# Shaping a minibinder against TusC

A tyrosine stands out on one helix of TusC, a sulfurtransferase complex subunit from Gammaproteobacteria, offering a broad ring to pack against and a hydroxyl for hydrogen bonds. The site around it includes a phenylalanine, a glutamate and several strand residues, and it faces a helical minibinder of 69 residues.

Target sequence: MATIAVILTNPPYGNTNASEGVEFALASTNYGHECSVFFVGTGVLQLMANQQPATQKHHAKQLKVMPFYDIEDCYACAASLLKHNISVDTVPIDIHPLTPDELRATLATFDHTVTF

Starting binder: SAKAEVRQEYEQVYERYKDDVGMQPRLALLRNFVIVMLSGVEDPEQIEKIRGQFRRMAQRYIDEVRAAQ

A model of the two together, with the target as the first chain:
Amino acid sequence: MATIAVILTNPPYGNTNASEGVEFALASTNYGHECSVFFVGTGVLQLMANQQPATQKHHAKQLKVMPFYDIEDCYACAASLLKHNISVDTVPIDIHPLTPDELRATLATFDHTVTF
Amino acid sequence: SAKAEVRQEYEQVYERYKDDVGMQPRLALLRNFVIVMLSGVEDPEQIEKIRGQFRRMAQRYIDEVRAAQ
């Protein structure tokens, strides 16, 4: 088994990278891996509360499933949250904000980092 | 070994679709899946679950790329 960091850098629209990243994270715990998820850059747009297109509403539901798959360590770059005016109080899942330095240090502890 | 067989299945999909522009980003996802999910897994039952999911992902990607053409 391995420890896996899934880094989400894309918005929940424009392409399928966001959904592929969450699916990768959910699949990893089925095989006994330990997975943490990191929202960085424009990836924090996945955490915005008011999702209107059906695909983005589906994505938000997919994010809410992660704690039930033992993915309870979800992080976001604090600088990115501030840049996009996203409060942790409004996001659909529990998020631990990290400074860029904390993010780098935390990511270094994983066996694999995979970016979406 | 069972892990080597799953890696060989990826290589077969790669060789077949490596020149298909629509498939190229999907091949990267499949490669990452095989490398990462097999890492540190030795239980044959878990390896077979990973193989099965790889096959479903590969077929889904092929179908999606074909439907977009």
């Amino acid at each position: 088994m391995a420890t896996i960091a899934v880094i989400l850098t894309n918005p929940p629209y424009g392409n399928t990278n966001a959904s592929e990243g969450v699916e990768f994270a959910l699949a990893s715990t089925n095989y006994g891996h330990e997975c943490s998820v990191f929202f960085v850059g424009t990836g924090v747009l996945q955490l915005m509360a008011n999702q209107q297109p059906a695909t983005q509403k589906h994505h938000a539901k997919q994010l809410k499933v992660m704690p039930f798959y033992d993915i309870e360590d979800c992080y976001a770059c604090a600088a990115s949250l501030l840049k996009h005016n996203i409060s942790v109080d409004t996001v659909p899942i529990d998020i631990h904000p990290l400074t860029p330095d904390e993010l780098r240090a935390t990511l270094a502890t994983f066996d694999h980092t995979v970016t979406f | 070994s069972a892990k080597a067989e799953v890696r060989q299945e990826y290589e077969q999909v790669y060789e077949r679709y490596k020149d298909d522009v629509g498939m190229q980003p999907r091949l990267a996802l499949l490669r990452n899946f095989v490398i990462v999910m097999l890492s540190g897994v030795e239980d044959p039952e878990q390896i077979e679950k990973i193989r099965g999911q790889f096959r479903r992902m590969a077929q889904r990607y092929i179908d999606e790329v074909r439907a977009a053409q």

All structures and outcomes here are computed, and none is measured in an experiment. Each variant makes one substitution in the binder and is compared with the best design so far.

## The tyrosine edge and the helix 2 face

Problem: K49, on binder helix 3, packs against the target's Y31. What does K49W do?

Solution: Predicted binding is much weaker, and the complex has no reliable modelled arrangement. Two aromatic rings can pair well, but the rigid indole may not fit where a flexible lysine does.

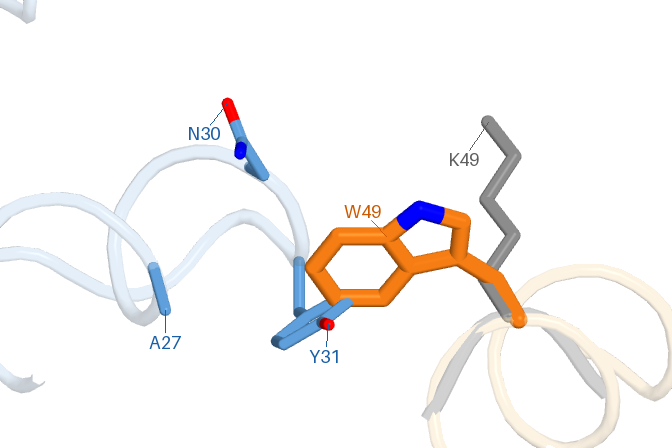
K49W laid onto the earlier design's pose near target A27, N30 and Y31, with the old side chain gray, the new one orange and target residues blue. Dashes in these pictures mark polar contacts in a single prediction; the description keeps to bonds found in a majority of the models.

Problem: S39, in the loop after binder helix 2, packs against target H112 and hydrogen-bonds to it. How does S39A fare?

Solution: It gives much weaker predicted binding, with no dependable placement on the target. Alanine is serine without the hydroxyl, which suggests that the polar link to H112 matters.

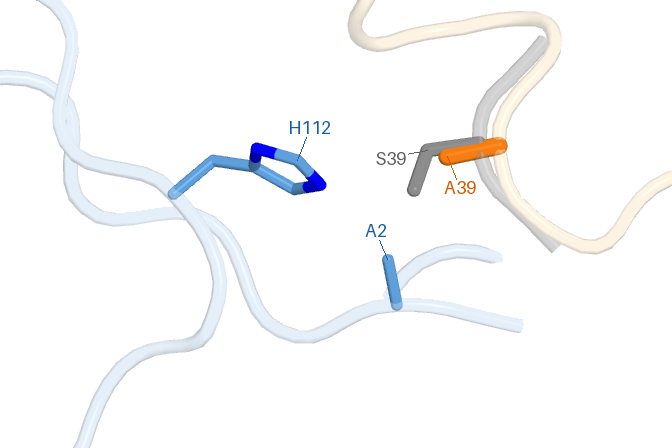
S39A beside target A2 and H112.

Problem: M37, on binder helix 2, lies against target F24, A27, S28 and Y31, and its backbone hydrogen-bonds to target H33. What follows from M37I?

Solution: Predicted binding weakens. Isoleucine keeps these contacts except A27. Binder K49 and Q53 make new hydrogen bonds to Y31, while binder F33 leaves it. A shorter, branched side chain probably fills this space less well.

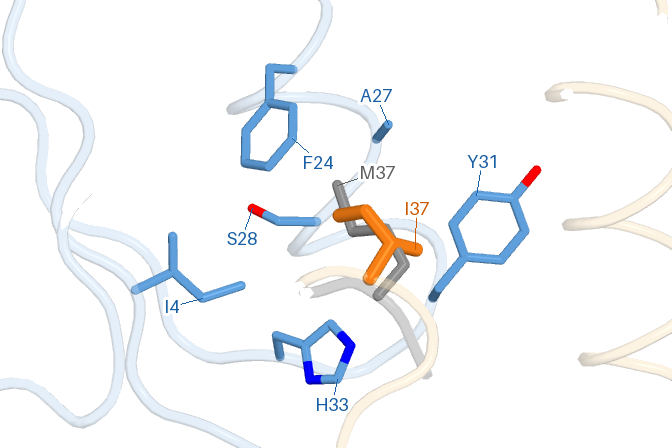
M37I among target I4, F24, A27, S28, Y31 and H33.

Problem: N32, on binder helix 2, rests on target V114. What happens with N32S?

Solution: Predicted binding is about the same, so the starting design stays. Serine only grazes target F24 and V114, and binder L29 and Y61 lose their contacts with target E20. The asparagine seems to contribute little.

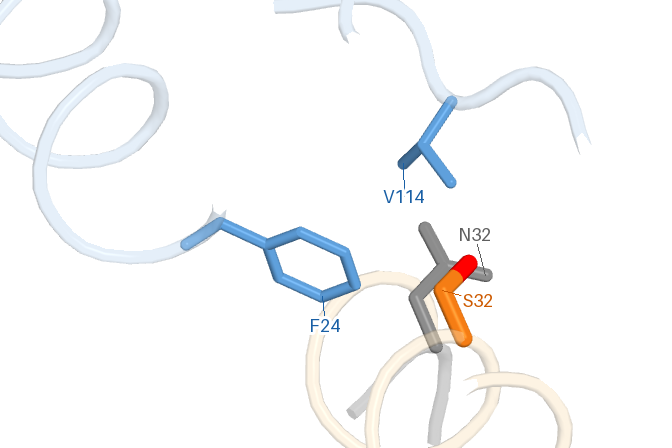
N32S near target F24 and V114.

Problem: V36, on binder helix 2, nestles among target I4, F24 and H112. What is the effect of V36S?

Solution: The prediction is for much weaker binding, and no trustworthy pose emerges. A small polar side chain in this largely nonpolar pocket would likely leave a gap and bury a hydroxyl.

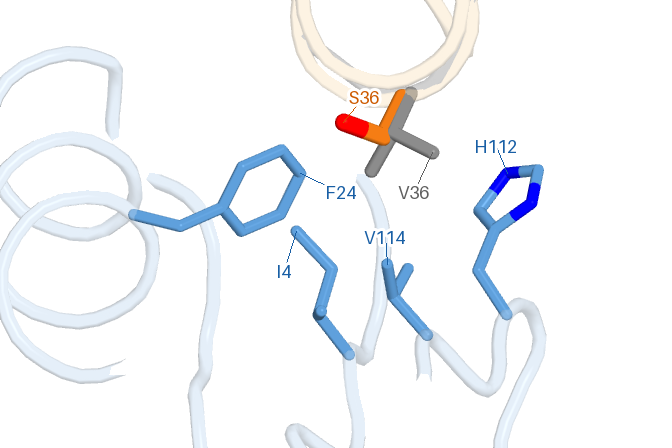
V36S laid onto the earlier design's pose, with target I4, F24, H112 and V114.

## The loop beside the target's N-terminus

Problem: G40, in the binder loop, forms a backbone-to-backbone hydrogen bond with target M1. How does G40F compare?

Solution: Predicted binding becomes much weaker, and the binder's position is uncertain. Backbones this close may leave no room for a ring, or the loop may need a turn that glycine makes most easily.

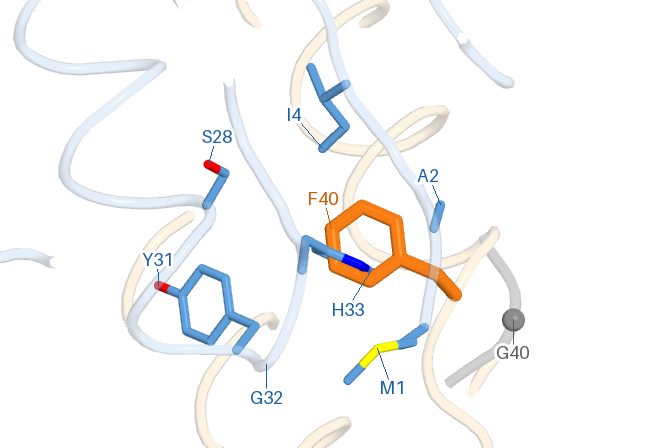
G40F laid onto the earlier design's pose, with target M1, A2, I4, S28, Y31, G32 and H33.

Problem: Binder S39 has the target's H112 as its packing and hydrogen-bonding partner. What does S39D bring?

Solution: Predicted binding is stronger, and S39D is carried forward. Aspartate keeps both interactions with H112 and adds packing on target A2, although binder R60 loses its salt bridge to target E23. A short carboxylate is plausibly a good acceptor for the histidine, especially if that ring carries some positive charge.

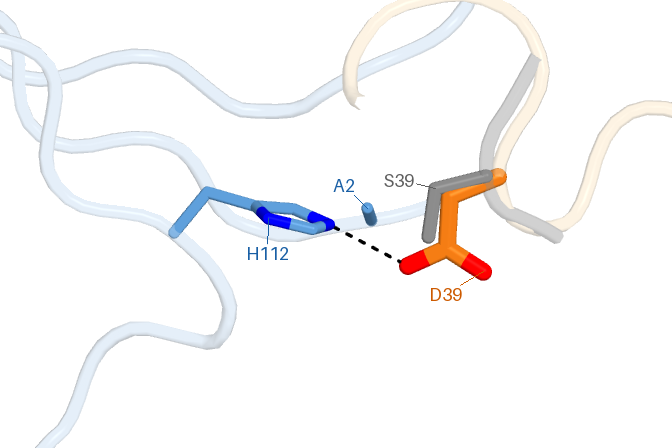
S39D with target A2 and H112.

Problem: Next to the new aspartate, binder G40 has its backbone link to target M1. What about G40I?

Solution: The result is much weaker predicted binding, without a settled pose. Like phenylalanine, isoleucine may crowd the target or strain the loop; these variants cannot separate the two explanations.

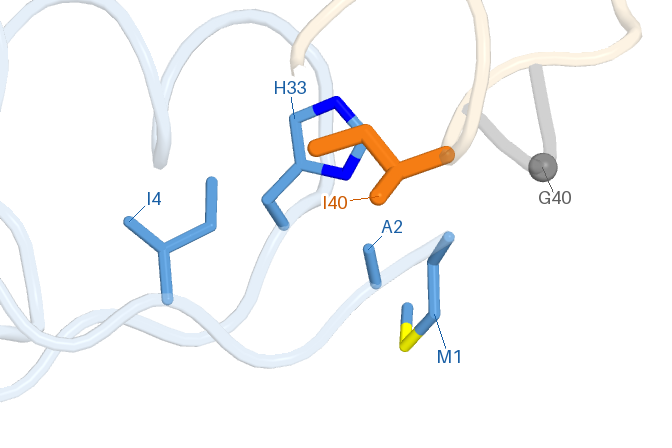
G40I laid onto the earlier design's pose near target M1, A2, I4 and H33.

Problem: Binder D39 packs against target A2 and H112 and hydrogen-bonds to the latter. Where does D39M lead?

Solution: It leads to much weaker predicted binding and no credible docking arrangement. Methionine is a poor hydrogen-bond partner, so, as with alanine, the likely cost is the polar link to H112.

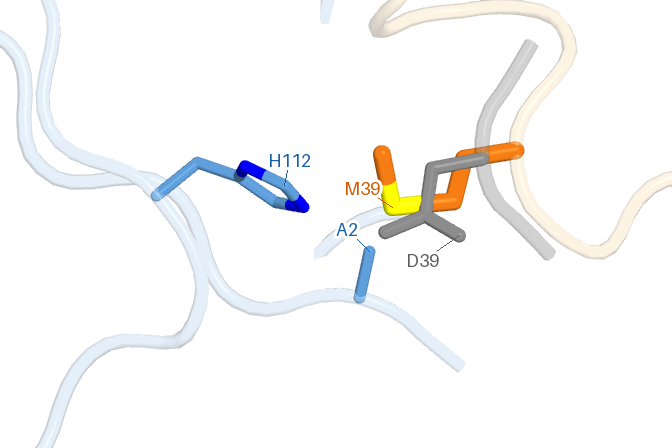
D39M next to target A2 and H112.

## Helix 3 and the contacts around the tyrosine

Problem: Q53, on binder helix 3, only brushes target Y31. What changes with Q53H?

Solution: Predicted binding strengthens, and the best design so far becomes S39D + Q53H. Histidine both packs against Y31 and hydrogen-bonds to it, while binder F33 gives up its contact there. A compact polar ring seems to suit both sides of tyrosine's chemistry.

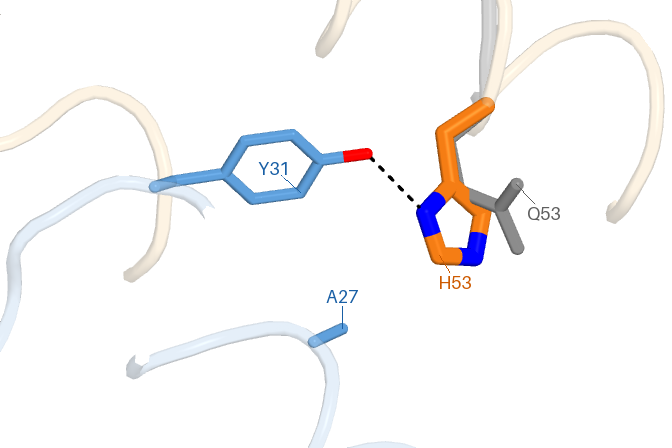
Q53H by target A27 and Y31.

Problem: Binder H53 now meets target Y31 through packing and a hydrogen bond. How does H53Y perform?

Solution: Predicted binding is much weaker. The tyrosine packs on target A27 and Y31 but lacks the hydrogen bond. Binder R60 trades target E20 for E23, binder Y61 loses its hydrogen bond to E20, and binder E64 sits near that like charge. The larger ring may displace helix 3, a cost that new packing between binder V36 and target V114 does not offset.

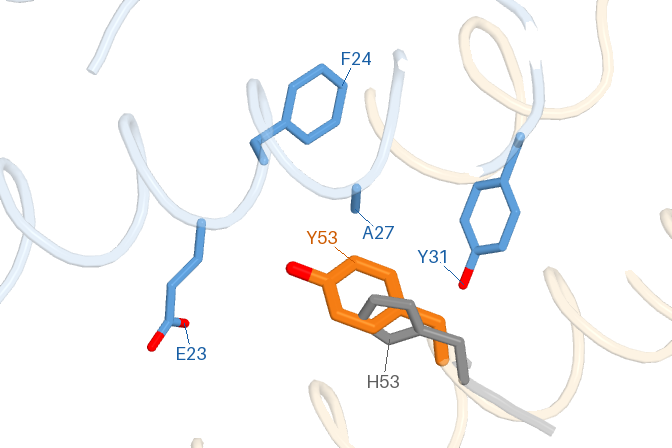
H53Y with target E23, F24, A27 and Y31.

Problem: Binder M37 spans target F24, A27, S28 and Y31, with a backbone bond to H33. What does M37L do?

Solution: Much weaker binding is predicted. Leucine, like isoleucine, misses A27 while keeping the rest. Binder V36 gains target V114 and binder R60 gains target E23, yet branching at position 37 again appears to spoil the fit.

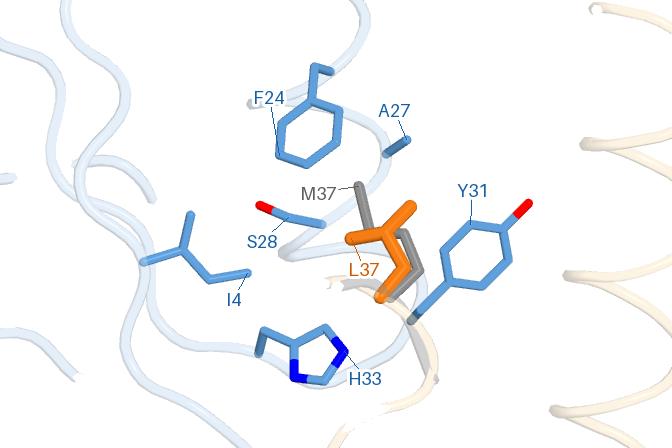
M37L among target I4, F24, A27, S28, Y31 and H33.

## Along helix 2 and its neighbours

Problem: Binder D39 touches target A2 and hydrogen-bonds to H112. What comes of D39N?

Solution: Predicted binding is much weaker. Asparagine makes the same contacts, so they do not explain the result. Losing the negative charge may matter, although neutral serine also supports a modelled complex.

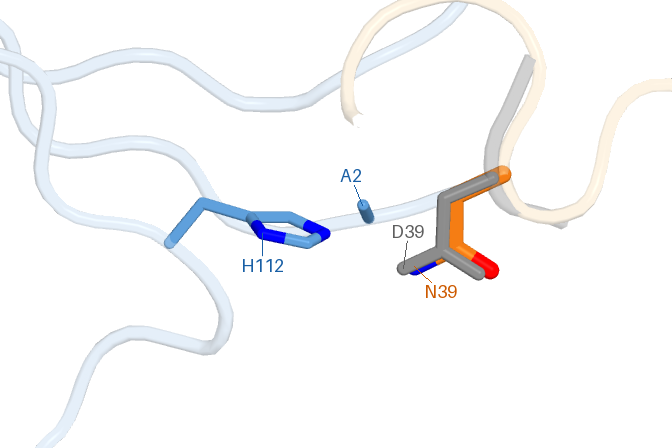
D39N beside target A2 and H112.

Problem: R26, on binder helix 2, hydrogen-bonds to target T16 in the starting design but has no persistent contact in the best design so far. What happens with R26L?

Solution: This variant has much weaker predicted binding. Leucine makes no lasting contact either, but binder R60 and Y61 both lose target E20, while binder N32, V36 and K49 gain contacts elsewhere. The effect looks indirect: arginine may help balance the charge near E20 or keep the helices positioned.

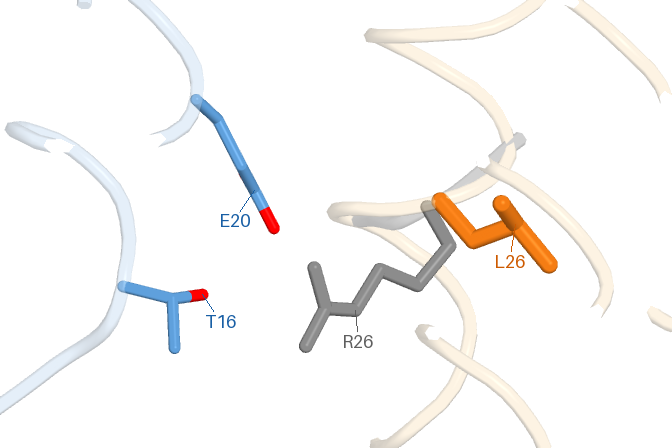
R26L near target T16 and E20.

Problem: Binder M37 packs on target F24, A27, S28 and Y31 and has a backbone bond to H33. How does M37F fare?

Solution: Binding is predicted to be much weaker. Phenylalanine keeps every partner, including A27, and binder L29, K49 and R60 add contacts, so the contacts alone offer no explanation. Taken with isoleucine and leucine, this suggests that the space suits methionine's slim, flexible chain.

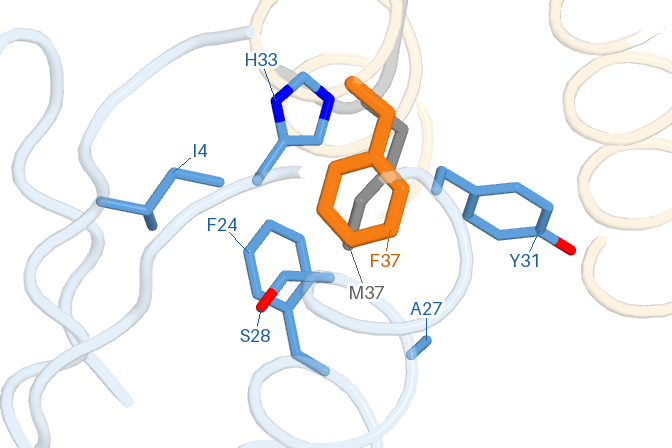
M37F among target I4, F24, A27, S28, Y31 and H33.

Problem: Binder N32 leans on target V114. What is the effect of N32Q?

Solution: Predicted binding is essentially unchanged, and asparagine stays. Glutamine also rests on V114, and binder K49 picks up packing on target Y31. With serine likewise neutral in effect, position 32 appears to accept polar side chains of different lengths.

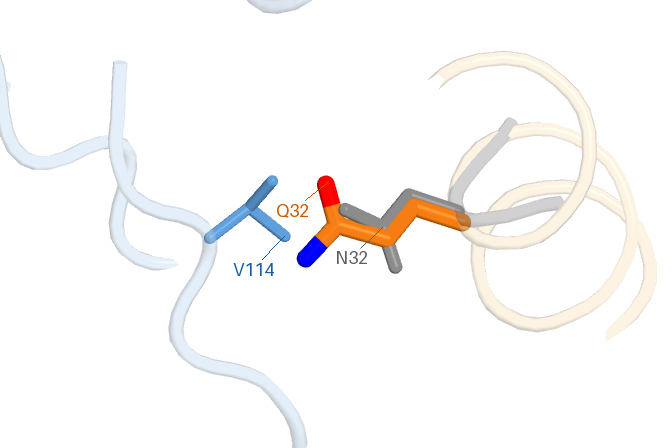
N32Q next to target V114.

Problem: L29, on binder helix 2, packs against target F116. What follows from L29F?

Solution: The prediction shifts toward weaker binding. The ring touches target F24 as well as F116, but binder R60 and Y61 lose their hold on target E20. The added bulk may push that part of helix 3 away.

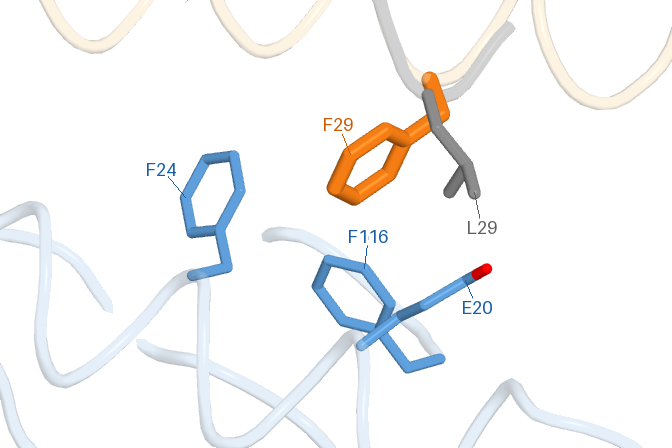
L29F with target E20, F24 and F116.

Problem: Binder K49 makes only glancing contact with target Y31 in the best design so far. What does K49L do?

Solution: Predicted binding holds about level, and lysine is kept. Leucine is just as marginal against Y31. The charge seems dispensable here, which points to bulk or shape as the difficulty with tryptophan, though that variant comes from an earlier design.

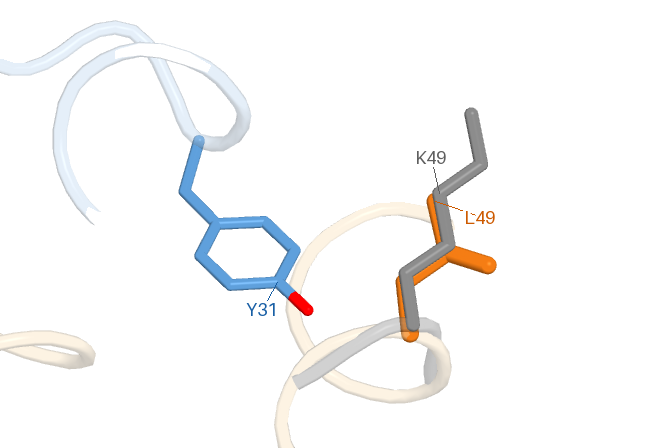
K49L beside target Y31.

Problem: Binder L29 has target F116 as its packing partner. How does L29I compare?

Solution: Predicted binding is stronger, and L29I is kept. Isoleucine retains F116 and packs on target E20, a contact leucine makes in the starting design but has since lost. Moving the branch closer to the backbone probably improves the fit without the bulk of a ring.

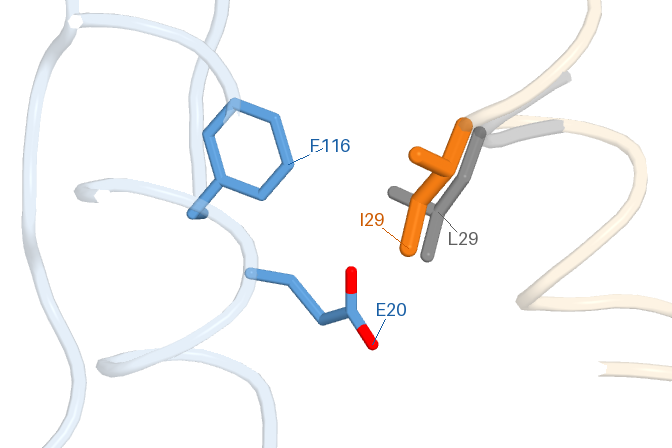
L29I with target E20 and F116.

## What the TusC surface asks for

The best design overall is L29I + S39D + Q53H. Its predicted binding is much stronger than that of the starting design, and its interface is modelled with confidence.

Final binder: SAKAEVRQEYEQVYERYKDDVGMQPRLAILRNFVIVMLDGVEDPEQIEKIRGHFRRMAQRYIDEVRAAQ

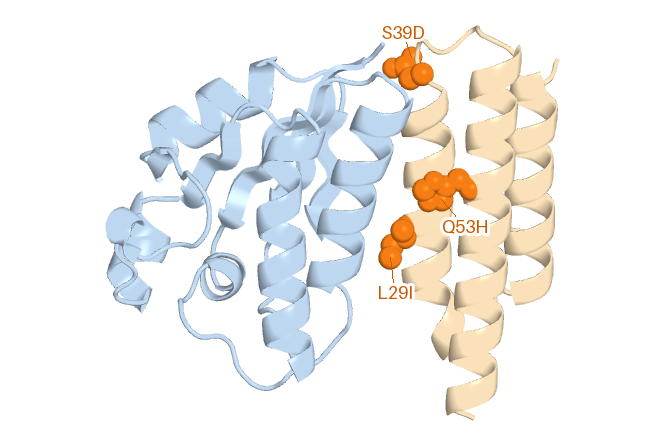
The whole final complex, with the target pale blue, the binder pale orange and the side chains that differ from the start as orange spheres.

The predictions favor a closely fitted nonpolar face on binder helix 2: isoleucine at 29 against target E20 and F116, valine at 36 among I4, F24 and H112, and methionine at 37 across F24, A27 and S28. In the binder loop, they favor aspartate at 39 for target H112 and glycine at 40 for the backbone bond to target M1.

On helix 3, they favor histidine at 53 to pack against and hydrogen-bond with target Y31. Binder I50 also meets Y31, binder F33 meets F24, and binder R60 and Y61 hold E20, though no variant tests these four directly. Binder R26 is worth keeping despite having no steady contact, while positions 32 and 49 allow some freedom.

The predictions disfavor larger rings at binder positions 29, 49 and 53, branched or aromatic replacements at 37, serine at 36, bulk at 40, and alanine, methionine or asparagine at 39. On this surface, matching shape and well-placed polar groups appear to count for more than extra contacts.